Biochemist: The target is a bacterial DUF5615 domain-containing protein, possibly just one domain of it, and the binder is a 93-residue minibinder.

Target: MSQIRLYLDEDIQKQALILALRNSGIDVLTTSEANRISYVDEEQLIWATEQGRVIYSFNRRDFSSLHSQFIAKNRNHAGIILAQQQRYSVGEQMRGILNLMAAKSAEEMINKLEYLGAYIRDK

Starting binder: MKEIYKKFRELFERFGKGEIDYYDVDESFKLYAQEYFEENGYNDEIFFEYFQEALDLLDEVEEMLEEELDDETYKELGERFLRKFEKFLREAQ

Predicted complex (target, then binder):
Amino acid sequence: MSQIRLYLDEDIQKQALILALRNSGIDVLTTSEANRISYVDEEQLIWATEQGRVIYSFNRRDFSSLHSQFIAKNRNHAGIILAQQQRYSVGEQMRGILNLMAAKSAEEMINKLEYLGAYIRDK
Amino acid sequence: MKEIYKKFRELFERFGKGEIDYYDVDESFKLYAQEYFEENGYNDEIFFEYFQEALDLLDEVEEMLEEELDDETYKELGERFLRKFEKFLREAQ
Repeated sequence: MSQIRLYLDEDIQKQALILALRNSGIDVLTTSEANRISYVDEEQLIWATEQGRVIYSFNRRDFSSLHSQFIAKNRNHAGIILAQQQRYSVGEQMRGILNLMAAKSAEEMINKLEYLGAYIRDK
Repeated sequence: MKEIYKKFRELFERFGKGEIDYYDVDESFKLYAQEYFEENGYNDEIFFEYFQEALDLLDEVEEMLEEELDDETYKELGERFLRKFEKFLREAQ
């Protein structure tokens, strides 16, 4: 069972969150660092999966739709974590991610869609 | 009636009464929809169509958040969610 490695969507660009996650020992890659800002959400999911990385994004509509389409067509992905953009602080997001990672391995995230709020509110 | 259907109905009723806001209804709907997909599979075309319609309405509500929503608007939006859900239930029979 391996630790979740994250791929942060371009909407998740707060340096404070990125630093907090990295300071906690989490392997984080951003779309900017990967030089993939120009790619559409499906291409991002495919590439993140090839890298063994779980996508973290605020784009709940597009990724929830992609998740459903992938599963319906028996296409695998490495996992998706979704959050509301303006509801949770950096600290709350960091704690939610830590709680999720304490509950699930990278292998357990394969083909899973998780809403971060479940790991913040129901704790 | 399945327990998940009761959860959806109660959610939209509470939203229409203004007891929960956009952020609560958006998050809860998506969690309940995930529960539905996990129990019933991702090839349920009737539910998937409903899911897309509900997501469209959630997007519409999000665009309105520049201003505080009033009670009449909450009531109308809740009724729109409920009508879409009841249509799904009729088609799923």

What does the site look like?

Structural biologist: It spans helices, strands and loops, with the target's arginines R60, R61, R87 and R121 alongside its H67, S68, L113 and Y115. The binder faces it mainly with helices 2 and 3. None of these binders has been made or assayed, so all structures and outcomes are predictions.

Biochemist: Each step is compared with the parent, the best design so far. What does E27M/N43L do?

Structural biologist: It is predicted to impair binding. Binder E27, in helix 2, forms salt bridges with target R87 and R121 and a hydrogen bond with target Y88, while loop residue N43 rests against target A72. The variant cannot be placed reliably. Methionine's lack of charge is a plausible cause, though leucine may contribute.

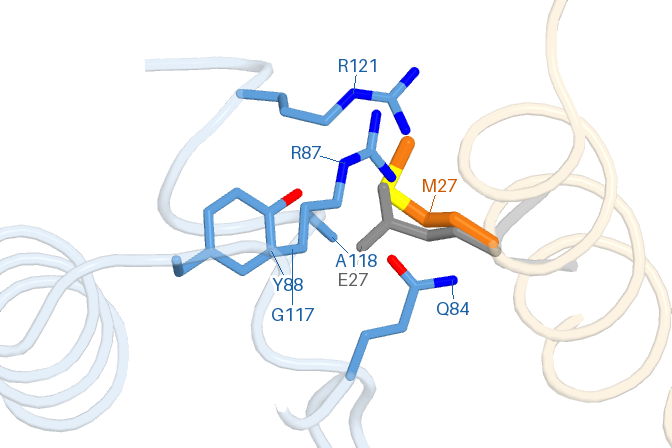
E27M laid onto the parent's pose near target R87, Y88 and R121, with the old side chain gray, the new one orange and target residues blue. Throughout, dashed lines are the polar contacts of just the one model drawn; the description keeps to bonds found in a majority of the models.

Biochemist: And Y22H/D26N/E62T?

Structural biologist: Predicted binding is weaker. Binder D26 in helix 2 and E62 in helix 3 both pair with target R60, which Y22 only grazes. Both charges disappear, and the binding mode becomes uncertain.

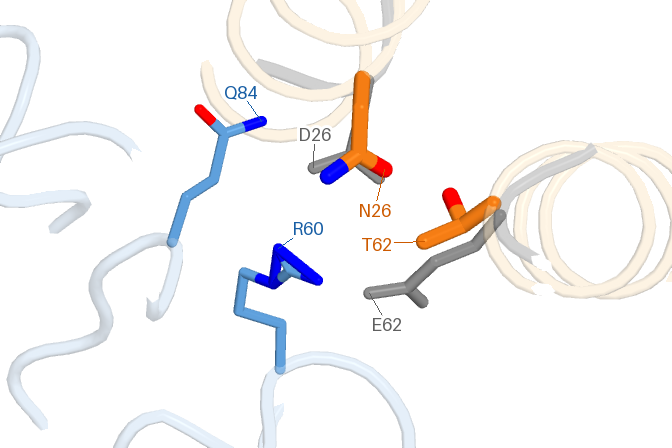
D26N and E62T laid onto the parent's pose, with target R60 and Q84.

Biochemist: What about D59S/E62R?

Structural biologist: The calculation disfavors it and finds no dependable pose. Binder D59 has only slight contact with target R61 here, but E62R turns a partner of target R60 into a like charge, which may repel it.

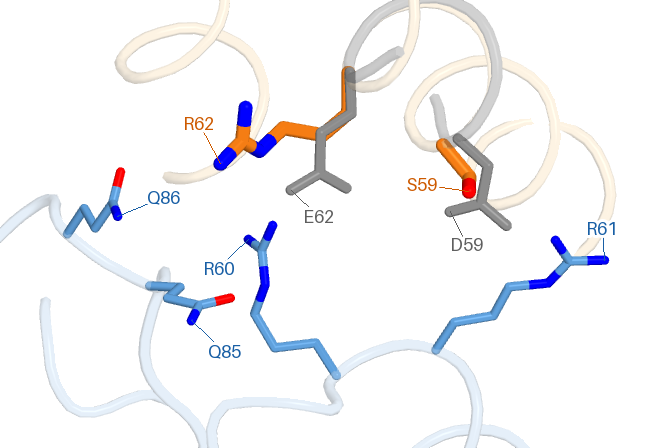
E62R and D59S near target R60 and R61.

Biochemist: How does E27M/L55P fare?

Structural biologist: It is computed to be unfavorable, with no clear placement. Besides removing the E27 charge again, it replaces binder L55, which lies against target R61, with a proline that could distort helix 3.

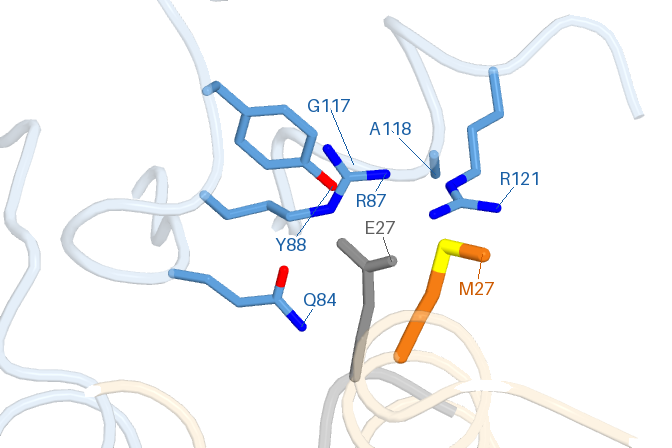
E27M near target R87, Y88 and R121.

Biochemist: And E27H alone?

Structural biologist: This is predicted to impair binding, and the pose is again uncertain. Histidine can form hydrogen bonds but is mostly neutral. All three variants here fit the idea that target R87 and R121 need a negative partner.

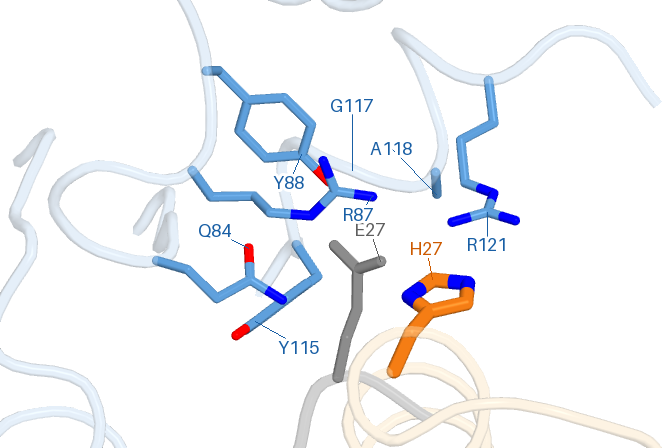
E27H near target R87, Y88 and R121.

Biochemist: What happens with Q34L?

Structural biologist: Predicted binding is stronger, and this becomes the parent. Binder Q34, in helix 2, just brushes target L113; leucine lightly touches target H67 and Y115 as well. A nonpolar side chain probably suits that patch, although such faint contacts explain little.

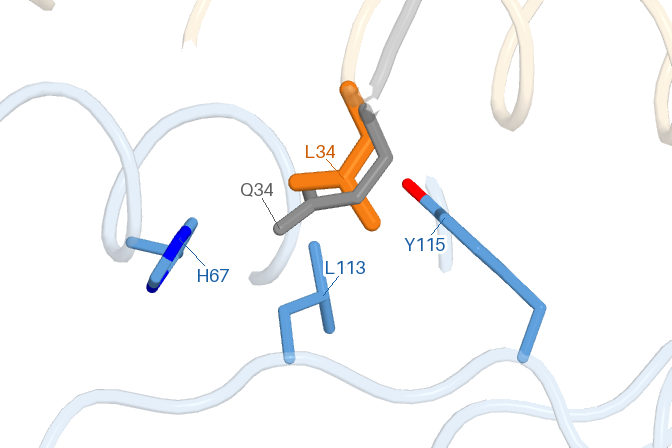
Q34L with target H67, L113 and Y115.

Biochemist: What does D56G do?

Structural biologist: It is disfavored by the calculation. Binder D56 has a salt bridge with target R61, which glycine hardly reaches. Glycine may also loosen helix 3.

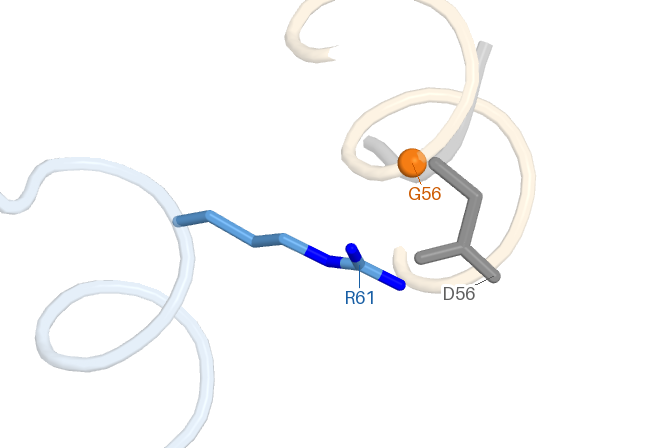
D56G beside target R61.

Biochemist: And D26T?

Structural biologist: Predicted binding is much weaker, with no trustworthy pose. Binder D26 pairs with target R60 and hydrogen-bonds to target Q84. Threonine, like the earlier asparagine, is polar but uncharged, so the carboxylate seems to be what matters.

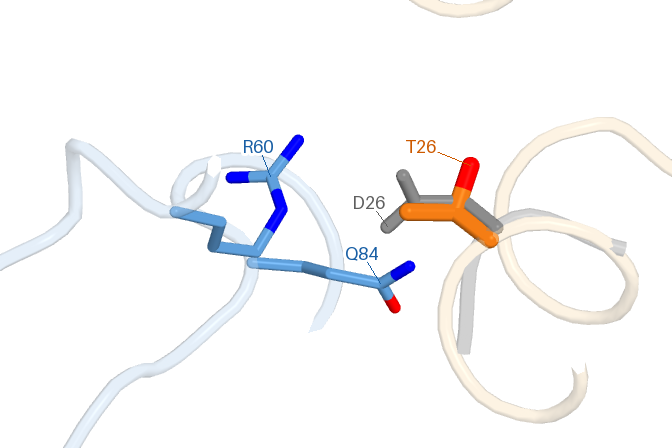
D26T laid onto the parent's pose, with target R60 and Q84.

Biochemist: How about F48Y/L55A/F85L?

Structural biologist: The combination is computed to be favorable and is carried forward. In helix 3, binder F48 lies against target S68 and Q69; tyrosine keeps the S68 contact and adds a hydrogen bond to it. Binder A55 still meets target R61, and position 85, in helix 4, has no lasting target contact. Meanwhile, binder Y22 and Y42 lose hydrogen bonds to target R60 and H67, respectively. The new hydroxyl may help, but no single substitution can take the credit.

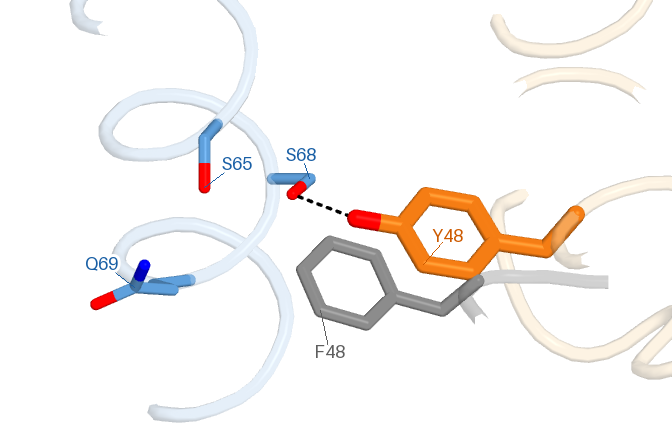
F48Y with target S65, S68 and Q69.

Biochemist: What comes of D24N/D59E/E62Y?

Structural biologist: It is predicted to impair binding severely. In the parent, binder D24, D59 and E62 form salt bridges with target R87, R61 and R60, respectively. Two charges are removed and the third sits on a longer side chain, which may be why no convincing pose emerges.

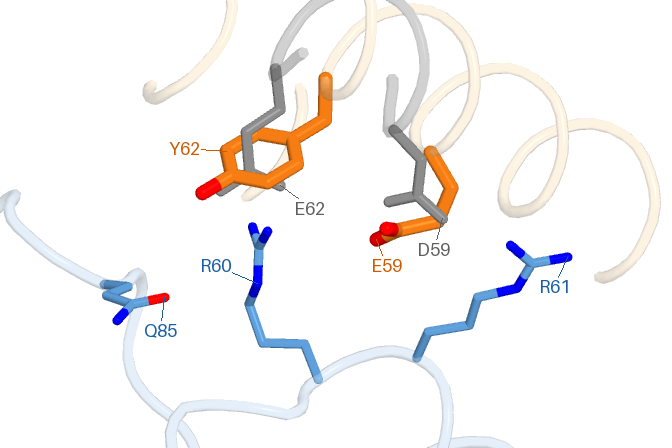
E62Y and D59E near target R60 and R61.

Biochemist: And Q52N/A55Q?

Structural biologist: The calculation favors it, making it the new parent. Before and after, binder position 52 skims target R61 and position 55 rests against it. Binder Y42 regains its hydrogen bond to target H67, while Y48 loses the one to target S68. These contacts don't clearly explain the gain.

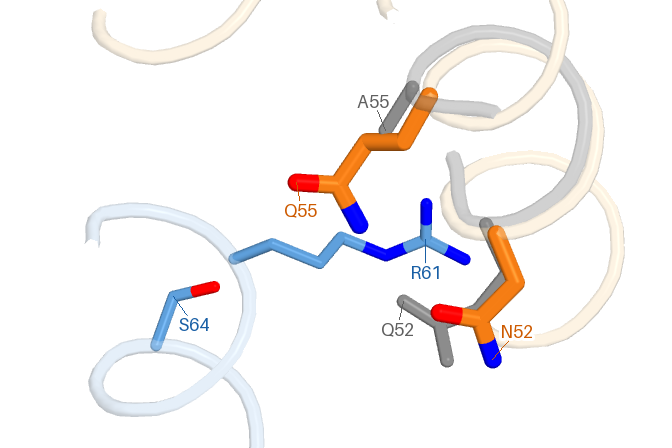
A55Q and Q52N with target R61 and S64.

Biochemist: What about Q55E/D59I?

Structural biologist: Predicted binding is weaker. Binder E55 gains a salt bridge with target R61, while isoleucine at 59 keeps contact but gives up aspartate's bridge. The charge's position may matter, or isoleucine may suit this polar spot poorly.

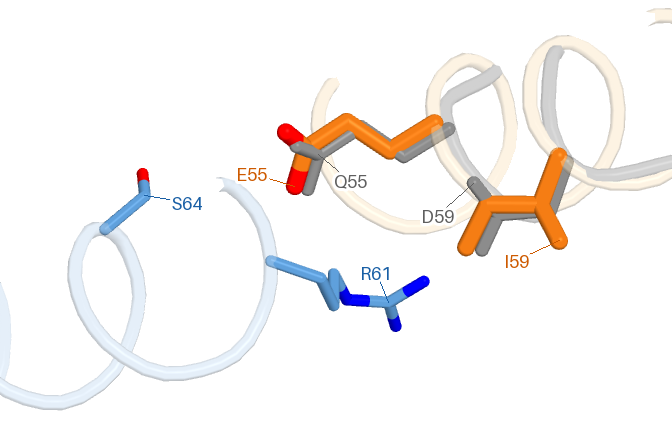
Q55E and D59I with target R61 and S64.

Biochemist: How does D24S/Y48F/E62Y do?

Structural biologist: It is computed to be strongly unfavorable, and its placement is unresolved. It removes the acids facing target R87 and R60, plus the hydroxyl of binder Y48 beside target S68. Earlier parents had phenylalanine there, so the lost charges are the likelier cause.

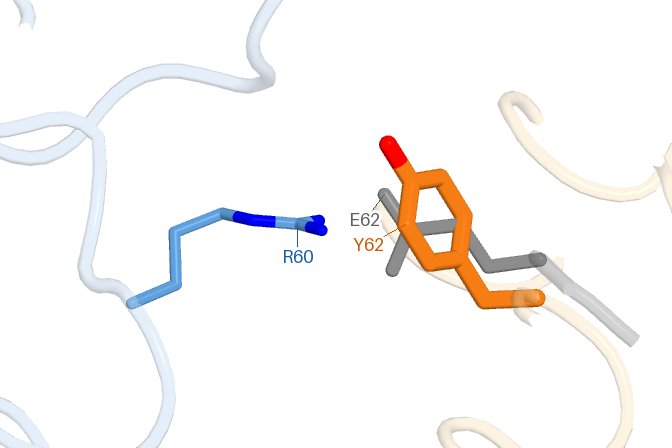
E62Y beside target R60.

Biochemist: And K30Y?

Structural biologist: The calculation disfavors it. Binder K30, in helix 2, lies against target Y115 and close to the like-charged target R60. Tyrosine removes that repulsion and contacts both. However, binder E62 loses its bridge to target R60, and binder L31 its contact with target A118, so the ring may disturb its neighbors.

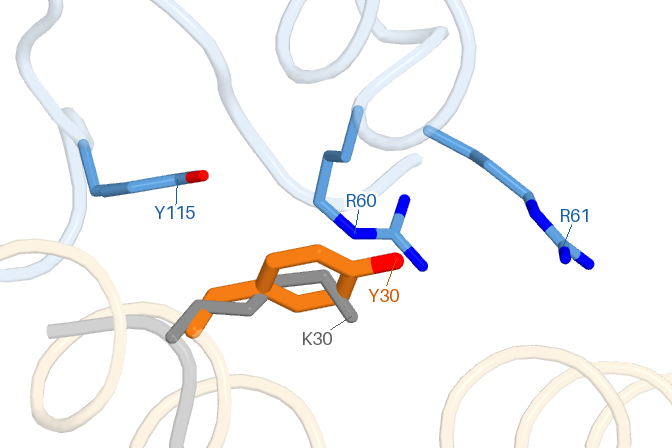
K30Y with target R60, R61 and Y115.

Biochemist: What does R9E/Y48P/D56E do?

Structural biologist: Predicted binding is far weaker. Binder position 9, in helix 1, makes no consistent target contact either way. Proline at 48 loses the contact with target S68 and may disrupt helix 3. Glutamate at 56 keeps the charge but loses the bridge to target R61, suggesting that length matters too.

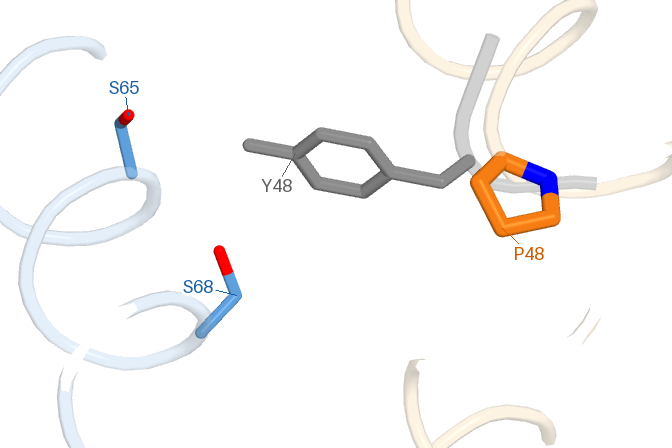
Y48P with target S65 and S68.

Biochemist: And D24A/S28F/E62D?

Structural biologist: It is heavily disfavored by the calculation, with no reliable pose. Alanine cannot replace binder D24's bridge to target R87, and aspartate at 62 may fall short of target R60. Phenylalanine also adds bulk where binder S28 grazes target R121. Any of these could contribute.

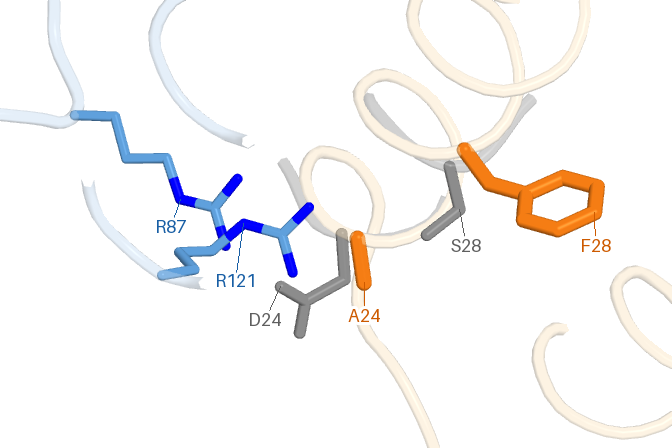
D24A and S28F laid onto the parent's pose, with target R87 and R121.

Biochemist: Which design is best overall?

Structural biologist: The one carrying Q34L/F48Y/Q52N/L55Q/F85L. Its predicted binding is much stronger than the starting binder's, and its interface is modelled with confidence.

Final binder: MKEIYKKFRELFERFGKGEIDYYDVDESFKLYALEYFEENGYNDEIFYEYFNEAQDLLDEVEEMLEEELDDETYKELGERFLRKLEKFLREAQ

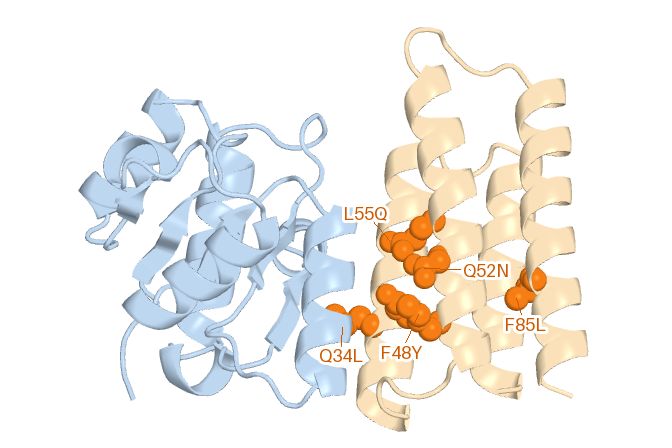
The final complex, with the target pale blue, the binder pale orange and side chains that differ from the start as orange spheres.

Biochemist: So what does this target want from a binder?

Structural biologist: The predictions favor well-placed acids facing its arginines: binder D26 and E62 for target R60, D56 and D59 for target R61, D24 and E27 for target R87, and E27 also for target R121. The evidence is clearest for D26, E27 and D56, each changed alone. In the final model, binder E38 also pairs with target K112.

Around these, the predictions favor leucine at binder position 34, against target L113 and Y115. The best design also has binder L31 on target Y115 and A118, Y23 along the target's Q84–R87 loop, Y42 at target H67, Y48 on target S68 and Q55 on target R61, though their separate contributions are unknown. The calculations argue against neutralizing, reversing or resizing the acids, putting proline or glycine in helix 3, and replacing binder K30 with tyrosine.